# Side-chain replacements in a minibinder against a bacterial toxin

The target is a bacterial toxin, or possibly one domain of it. The binding site spans strands, loops and helices, and combines hydrophobic side chains with several lysines and arginines.

Target sequence: MKPFHWNPTKNQQLITQRGLSFDEIVQAIAQGQLLDVIEHPNTEQYSHQKIFIVKIKDYVYLVPFVENESEIFLKTIIPSRKMKKKYLGG

The starting design is a helical minibinder of 84 residues: MSANASALAGLSPRLLVSILAAMDDREADRYLDRLLRGVSARSRRRFYRRIRRMKASPSPAGQRRLARVLRELLVENRRRAAAQ

All structures and binding effects described here are computed, and none is measured. Each variant is made from, and compared with, the reference, meaning the best design up to that point. Replacements are always in the binder.

## 1. Leu15Val and Ile19Leu

The binder bearing Leu15Val and Ile19Leu is predicted to engage the target more tightly than the starting design does. In the binder's second helix, Val15 keeps target Gln49 and Ile51 but gives up Lys50. Leu19 extends its packing from target Ile51 and Pro64 to Leu62 and Ile78, and binder Asp24 gains contacts with target Ser80, Arg81 and Lys82. Fuller hydrophobic coverage may explain the gain, though neither replacement can be credited alone. Both enter the reference.

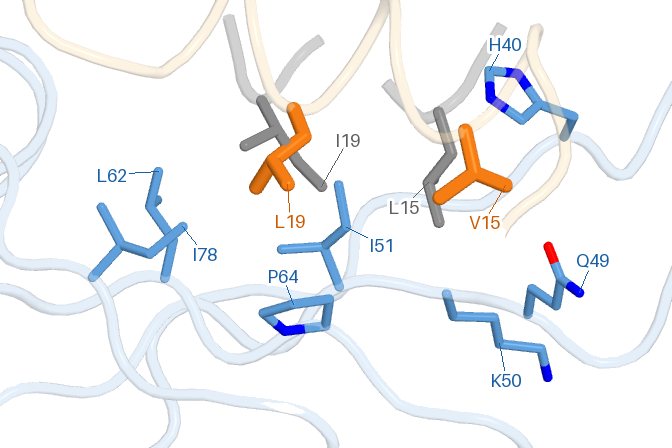
Leu15Val and Ile19Leu near target Gln49, Ile51, Leu62, Pro64 and Ile78, with old side chains gray, new ones orange and target residues blue. In every panel, a dashed line is a polar contact in that particular model; the text follows the consensus of the predictions, so the two can differ.

## 2. Glu27Gln

The Glu27Gln replacement is predicted to compromise affinity severely. Glu27, in the third helix, forms a salt bridge with target Arg18, whereas the glutamine variant cannot be placed reliably on the target. Glutamine is similar in size but neutral, which suggests that the negative charge matters.

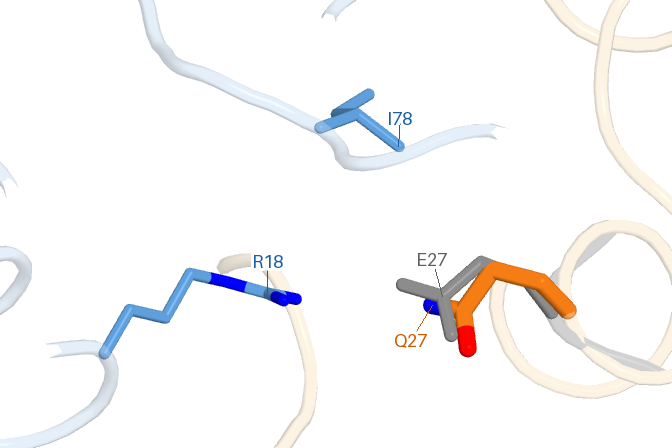
Glu27Gln, overlaid on the reference pose, with target Arg18 and Ile78.

## 3. Gly10Gln

Following Gly10Gln, the modelled binding is far weaker. Gly10 lies in the loop after the first helix and hydrogen-bonds through its backbone to target Gln49. The variant adopts a different pose, with Gln10 only grazing target Val37, Glu39 and Lys50. The loop may need glycine's small size or backbone freedom.

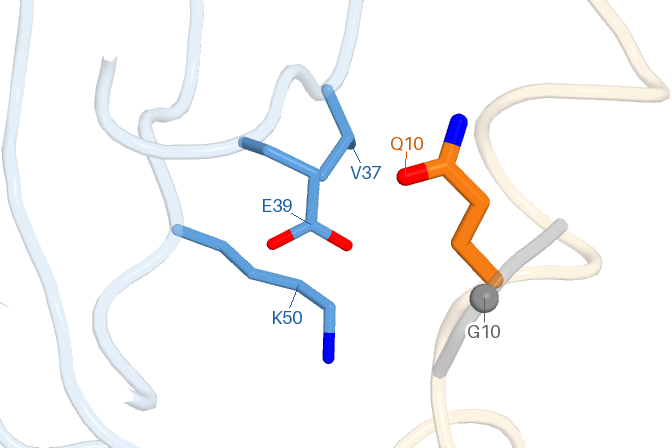
Gly10Gln near target Val37, Glu39 and Lys50, with the reference binder overlaid on the variant's pose.

## 4. Ser2Gln and Ala22Glu

With Ser2Gln and Ala22Glu, the binder is expected to bind far less strongly. Position 2, in the first helix, loses a marginal contact with target Arg18. Glu22, at the end of the second helix, keeps alanine's contacts with target Leu62, Met83 and Ser80 and adds a salt bridge to Lys82. However, binder Gly10, Leu19 and Asp24 lose their contacts with target Gln49, Ile78 and Ser80, respectively. This variant alone cannot apportion the loss between the replacements.

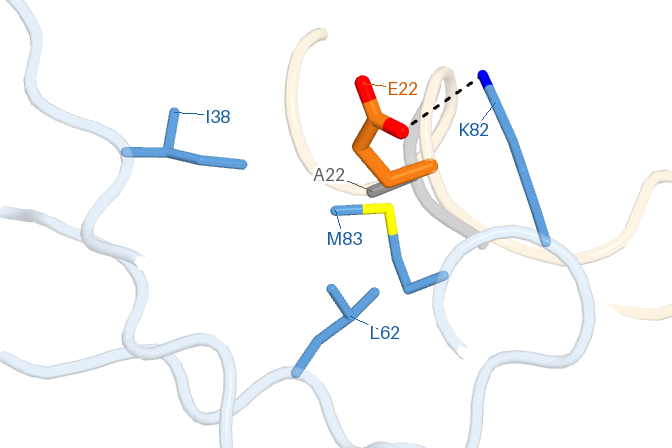
Ala22Glu with target Ile38, Leu62, Lys82 and Met83.

## 5. Ala7Asn

All told, the Ala7Asn variant binds more weakly in the prediction. Ala7, in the first helix, rests against target Lys10 and Thr76 and makes a backbone hydrogen bond to Lys75. Asn7 instead hydrogen-bonds to target Asp36 in a different pose. The larger, polar side chain probably fits poorly in the original position.

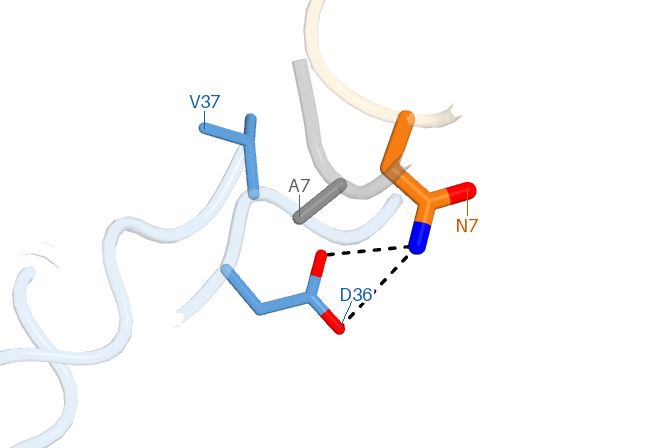
Ala7Asn near target Asp36 and Val37, with the reference binder overlaid on the variant's pose.

## 6. Ser18Val

The binder bearing Ser18Val is predicted to engage the target less tightly than the reference does. Ser18, in the second helix, hydrogen-bonds to target His40. Valine lacks the hydroxyl and only brushes target Ile38, His40 and Ile51. Binder Glu27 gains packing against target Ile78, but this apparently does not make up for the lost bond.

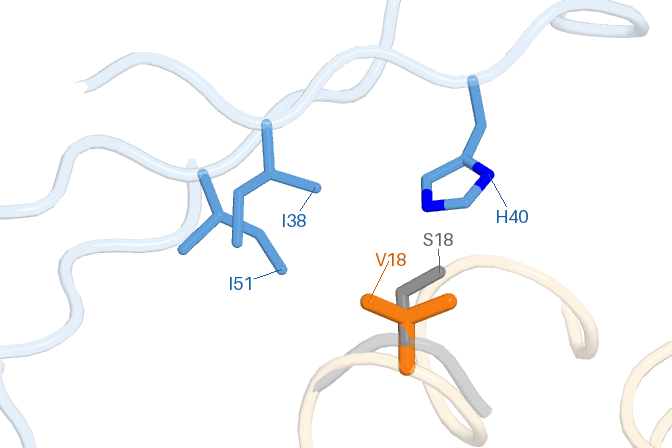
Ser18Val with target Ile38, His40 and Ile51.

## 7. Leu11Phe

The Leu11Phe replacement boosts the computed affinity. From the first loop, leucine packs only against target Gln49, while phenylalanine also reaches Pro64, Phe65, Val66 and Lys75. The broad ring appears to cover a largely nonpolar surface that leucine leaves unused. Binder Lys55 also comes into contact with target Lys82. Phe11 joins the reference.

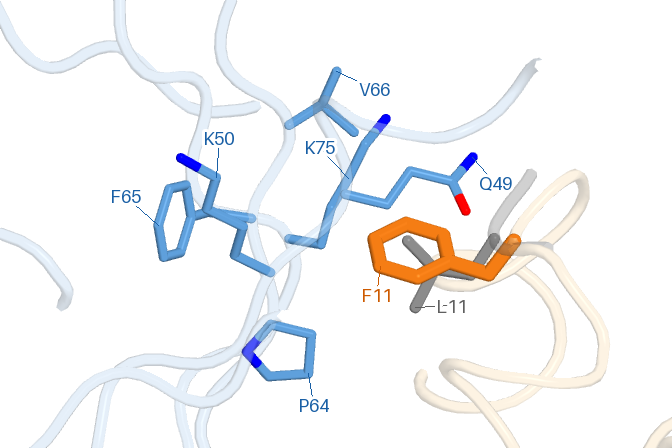
Leu11Phe with target Gln49, Pro64, Phe65, Val66 and Lys75.

## 8. Leu8Arg and Phe11Tyr

Following Leu8Arg and Phe11Tyr, predicted binding is much weaker. Leu8, in the first helix, packs against target Pro64 and Thr76, but Arg8 finds no stable partner. Tyr11 keeps only target Pro64 and Lys75. The pose shifts, and binder Ala3, Asn4 and Ser12 lose contacts with target Lys10, Thr76 and Tyr46, respectively. Both replacements add polarity at a nonpolar patch, and either could be responsible.

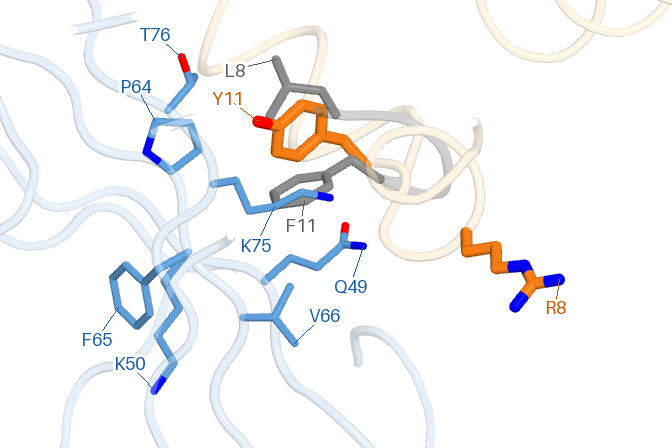
Leu8Arg and Phe11Tyr with target Gln49, Pro64, Val66, Lys75 and Thr76.

## 9. Leu8Ile

If the binder carries Leu8Ile, it is expected to bind far less strongly. Ile8 loses leucine's packing on target Pro64 and Thr76, and the pose shifts. Binder Ser12, Leu19 and Lys55 also part from target Tyr46, Pro64 and Lys82, respectively. Isoleucine is the same size as leucine but branches nearer the backbone, so shape seems to matter as well as hydrophobicity.

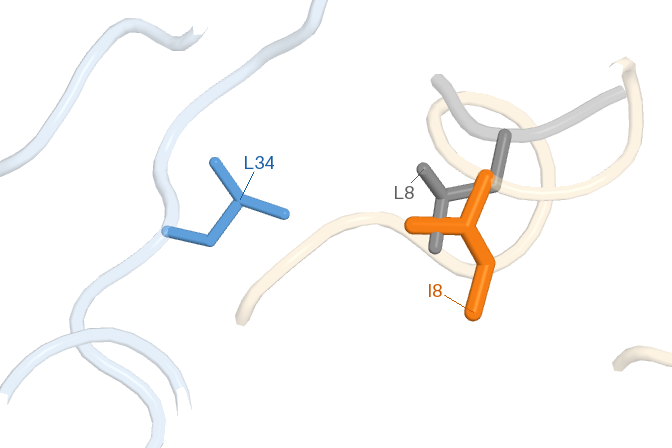
Leu8Ile near target Leu34, with the reference binder overlaid on the variant's pose.

## 10. Lys55Glu

Overall, the Lys55Glu variant is predicted to bind more strongly. Lys55, in the fourth helix, lies against target Lys82, bringing like charges together. Glutamate keeps the packing and adds a salt bridge, so relieved repulsion, new attraction or both could contribute. Binder Arg14 and Ala21 gain backbone hydrogen bonds to target His40 and Lys82, respectively, and binder Ala7 gains packing on target Thr76. Glu55 is carried forward.

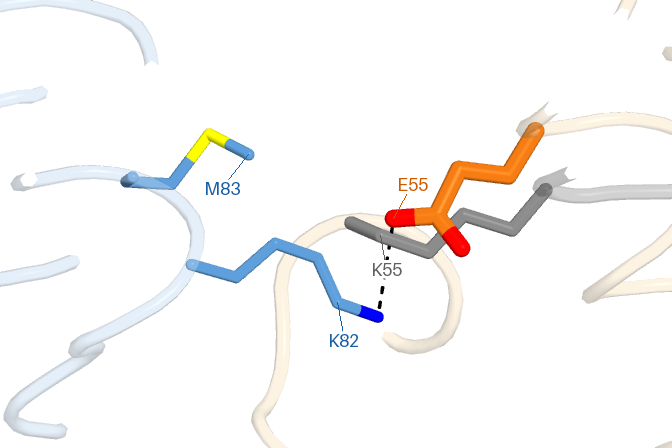
Lys55Glu with target Lys82 and Met83.

## 11. Leu8Phe

The binder bearing Leu8Phe is modelled to engage the target less tightly than the reference does. The ring keeps target Thr76 but trades Pro64 for Ile78. Binder Asn4 loses its own packing on target Ile78, while binder Ala7 picks up target Lys75. Every replacement at position 8 loses the Pro64 contact, suggesting that leucine suits this spot particularly well.

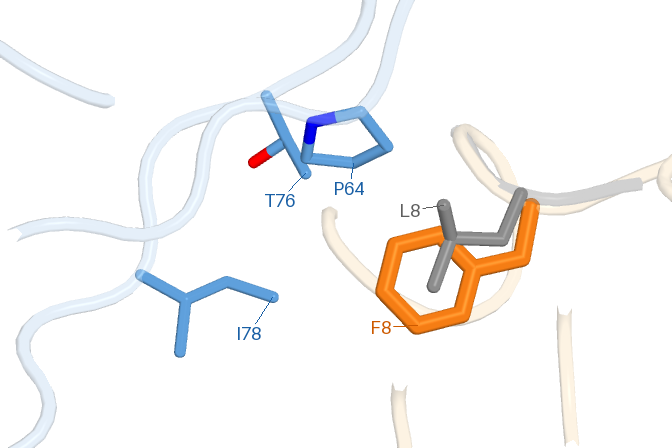
Leu8Phe with target Pro64, Thr76 and Ile78.

## 12. Leu19Lys

The Leu19Lys replacement is expected to cut affinity sharply. Leu19 sits among target Ile51, Leu62, Pro64 and Ile78, and with lysine there the prediction gives no dependable binding arrangement. The likely cost is burying a charge in this hydrophobic patch.

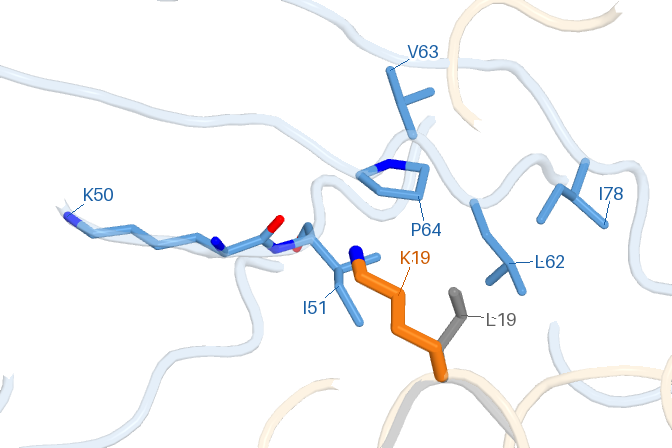
Leu19Lys, overlaid on the reference pose, with target Ile51, Leu62, Pro64 and Ile78.

## 13. Arg52Glu

Following Arg52Glu, the binder is predicted to bind about as strongly as before. Neither residue at this fourth-helix position makes a lasting contact with the target, which probably explains why charge reversal has little effect. Binder Glu55 loses its packing on target Lys82 without evident cost. The reference keeps Arg52.

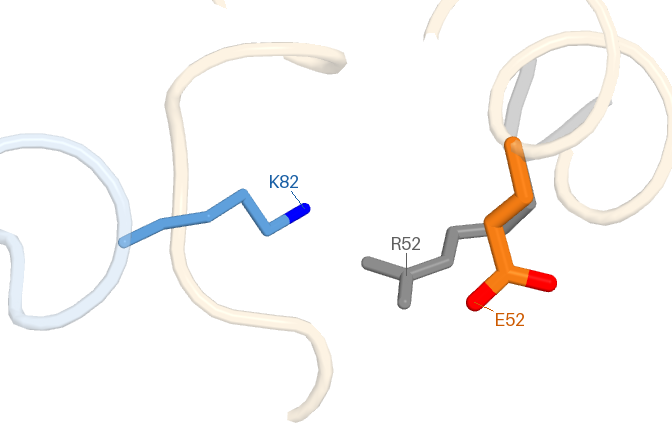
Arg52Glu with target Lys82.

## 14. Glu55Asp

If Glu55Asp is introduced, binding is expected to stay about the same. The shorter aspartate makes only slight contact with target Lys82, losing both the packing and the salt bridge. The bridge therefore appears dispensable, although the reference retains Glu55.

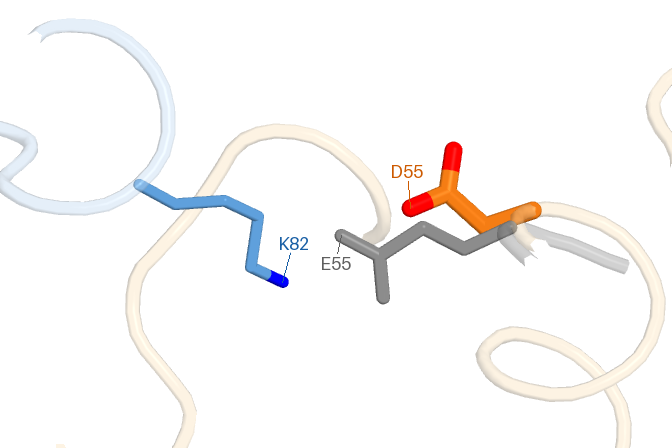
Glu55Asp with target Lys82.

## 15. Ala22Arg

All told, the Ala22Arg variant binds far more weakly in the model. Arginine keeps alanine's packing on target Leu62 and Met83 and its backbone hydrogen bond to Ser80, and adds Ile38. Binder Arg14 loses its backbone bond to target His40. These contacts hardly explain so large a drop, but a bulky, charged side chain may be ill suited to such nonpolar neighbors.

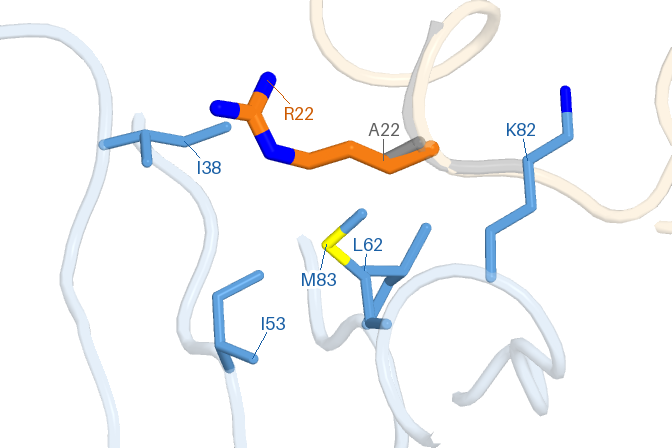
Ala22Arg with target Ile38, Ile53, Leu62, Lys82 and Met83.

## 16. Glu55Tyr

The binder bearing Glu55Tyr is predicted to engage the target about as tightly as the reference does, and is not carried forward. Tyrosine leaves target Lys82 to pack on Met83, and binder Arg14 loses its backbone bond to target His40. Since glutamate, aspartate and tyrosine perform alike, the earlier gain at position 55 most likely comes from removing lysine's positive charge.

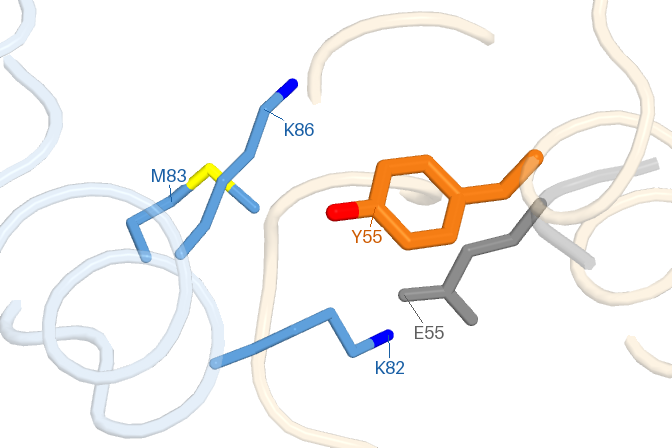
Glu55Tyr with target Lys82, Met83 and Lys86.

## 17. Asn4Leu and Arg14Leu

Together, Asn4Leu and Arg14Leu leave the computed affinity about unchanged. Leu4, in the first helix, keeps the packing on target Ile78 but loses the hydrogen bond to Thr76. Leu14, in the second, still packs on target His40 without the backbone bond. These bonds seem nonessential, though opposing effects could cancel. Neither replacement is retained.

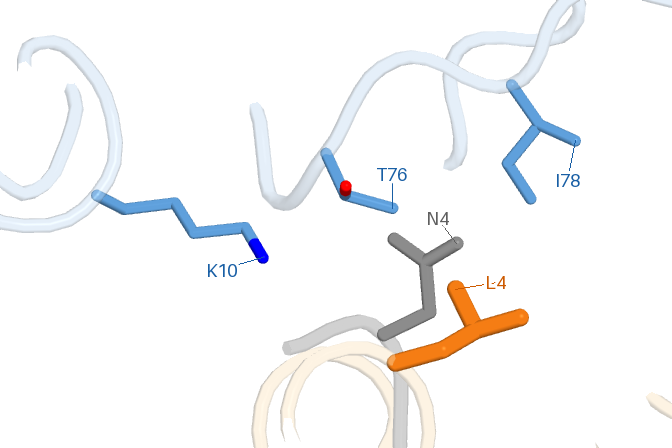
Asn4Leu with target Lys10, Thr76 and Ile78.

## 18. Glu27Asp

Following Glu27Asp, predicted binding is about as strong as before, and the reference keeps glutamate. In the current reference, Glu27 packs on target Ile78 and no longer shows the Arg18 salt bridge. Aspartate only skims target Ile78 and Pro79. Taken with the earlier glutamine variant, this suggests that negative charge matters more than length or any particular contact.

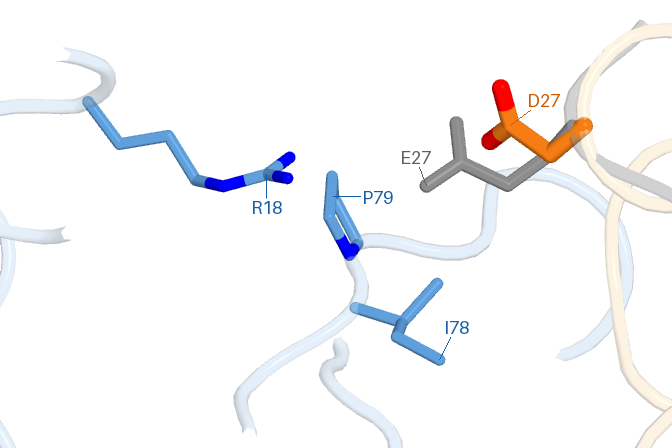
Glu27Asp with target Arg18, Ile78 and Pro79.

## 19. Ala22Glu

If the binder carries Ala22Glu alone, it is expected to bind far less strongly. Glu22 still packs on target Leu62 and Met83 but loses the backbone hydrogen bond to Ser80. Binder Asp24 loses contacts with target Ser80 and Lys82. At target His40, binder Ser18 gains packing while binder Arg14 loses its backbone bond. Ala22Glu could thus account for the loss in variant 4. Both charges fare badly here, implying a need for a small, uncharged residue.

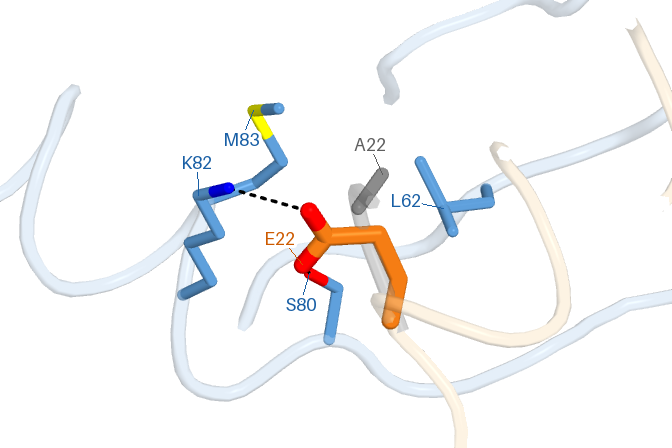
Ala22Glu with target Leu62, Ser80, Lys82 and Met83.

## Final design

The best design is variant 10, which combines Leu11Phe, Leu15Val, Ile19Leu and Lys55Glu. It is predicted to bind far more strongly than the starting design, with a confidently modelled interface.

Final sequence: MSANASALAGFSPRVLVSLLAAMDDREADRYLDRLLRGVSARSRRRFYRRIRRMEASPSPAGQRRLARVLRELLVENRRRAAAQ

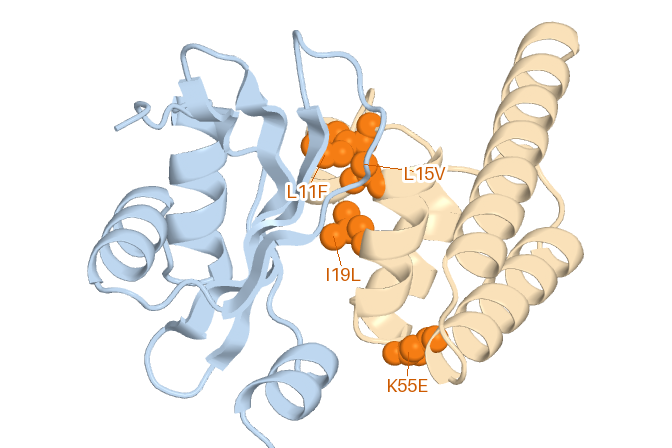
The final complex, with the target pale blue, the binder pale orange and side chains that differ from the start as orange spheres.

## What the target wants from a binder

The predictions favor well-fitted hydrophobic side chains around target Pro64: binder Leu8 against Pro64 and Thr76, binder Phe11 reaching Phe65 and Val66, and binder Leu19 among Ile51, Leu62 and Ile78. Leu19 is favored together with binder Val15, and their separate contributions are unknown.

Around this core, the predictions favor small binder residues: Ala7, Gly10, Ala22, and Ser18 with its hydroxyl directed at target His40. Binder position 27 does best with an acid, while position 55, beside target Lys82, accepts an acid or tyrosine in preference to lysine. Binder positions 4, 14 and 52 appear more tolerant.

The changes to avoid, by these predictions, are charges at binder positions 19 and 22, reshaping Leu8, enlarging Ala7 or Gly10, removing the Ser18 hydroxyl and neutralizing position 27.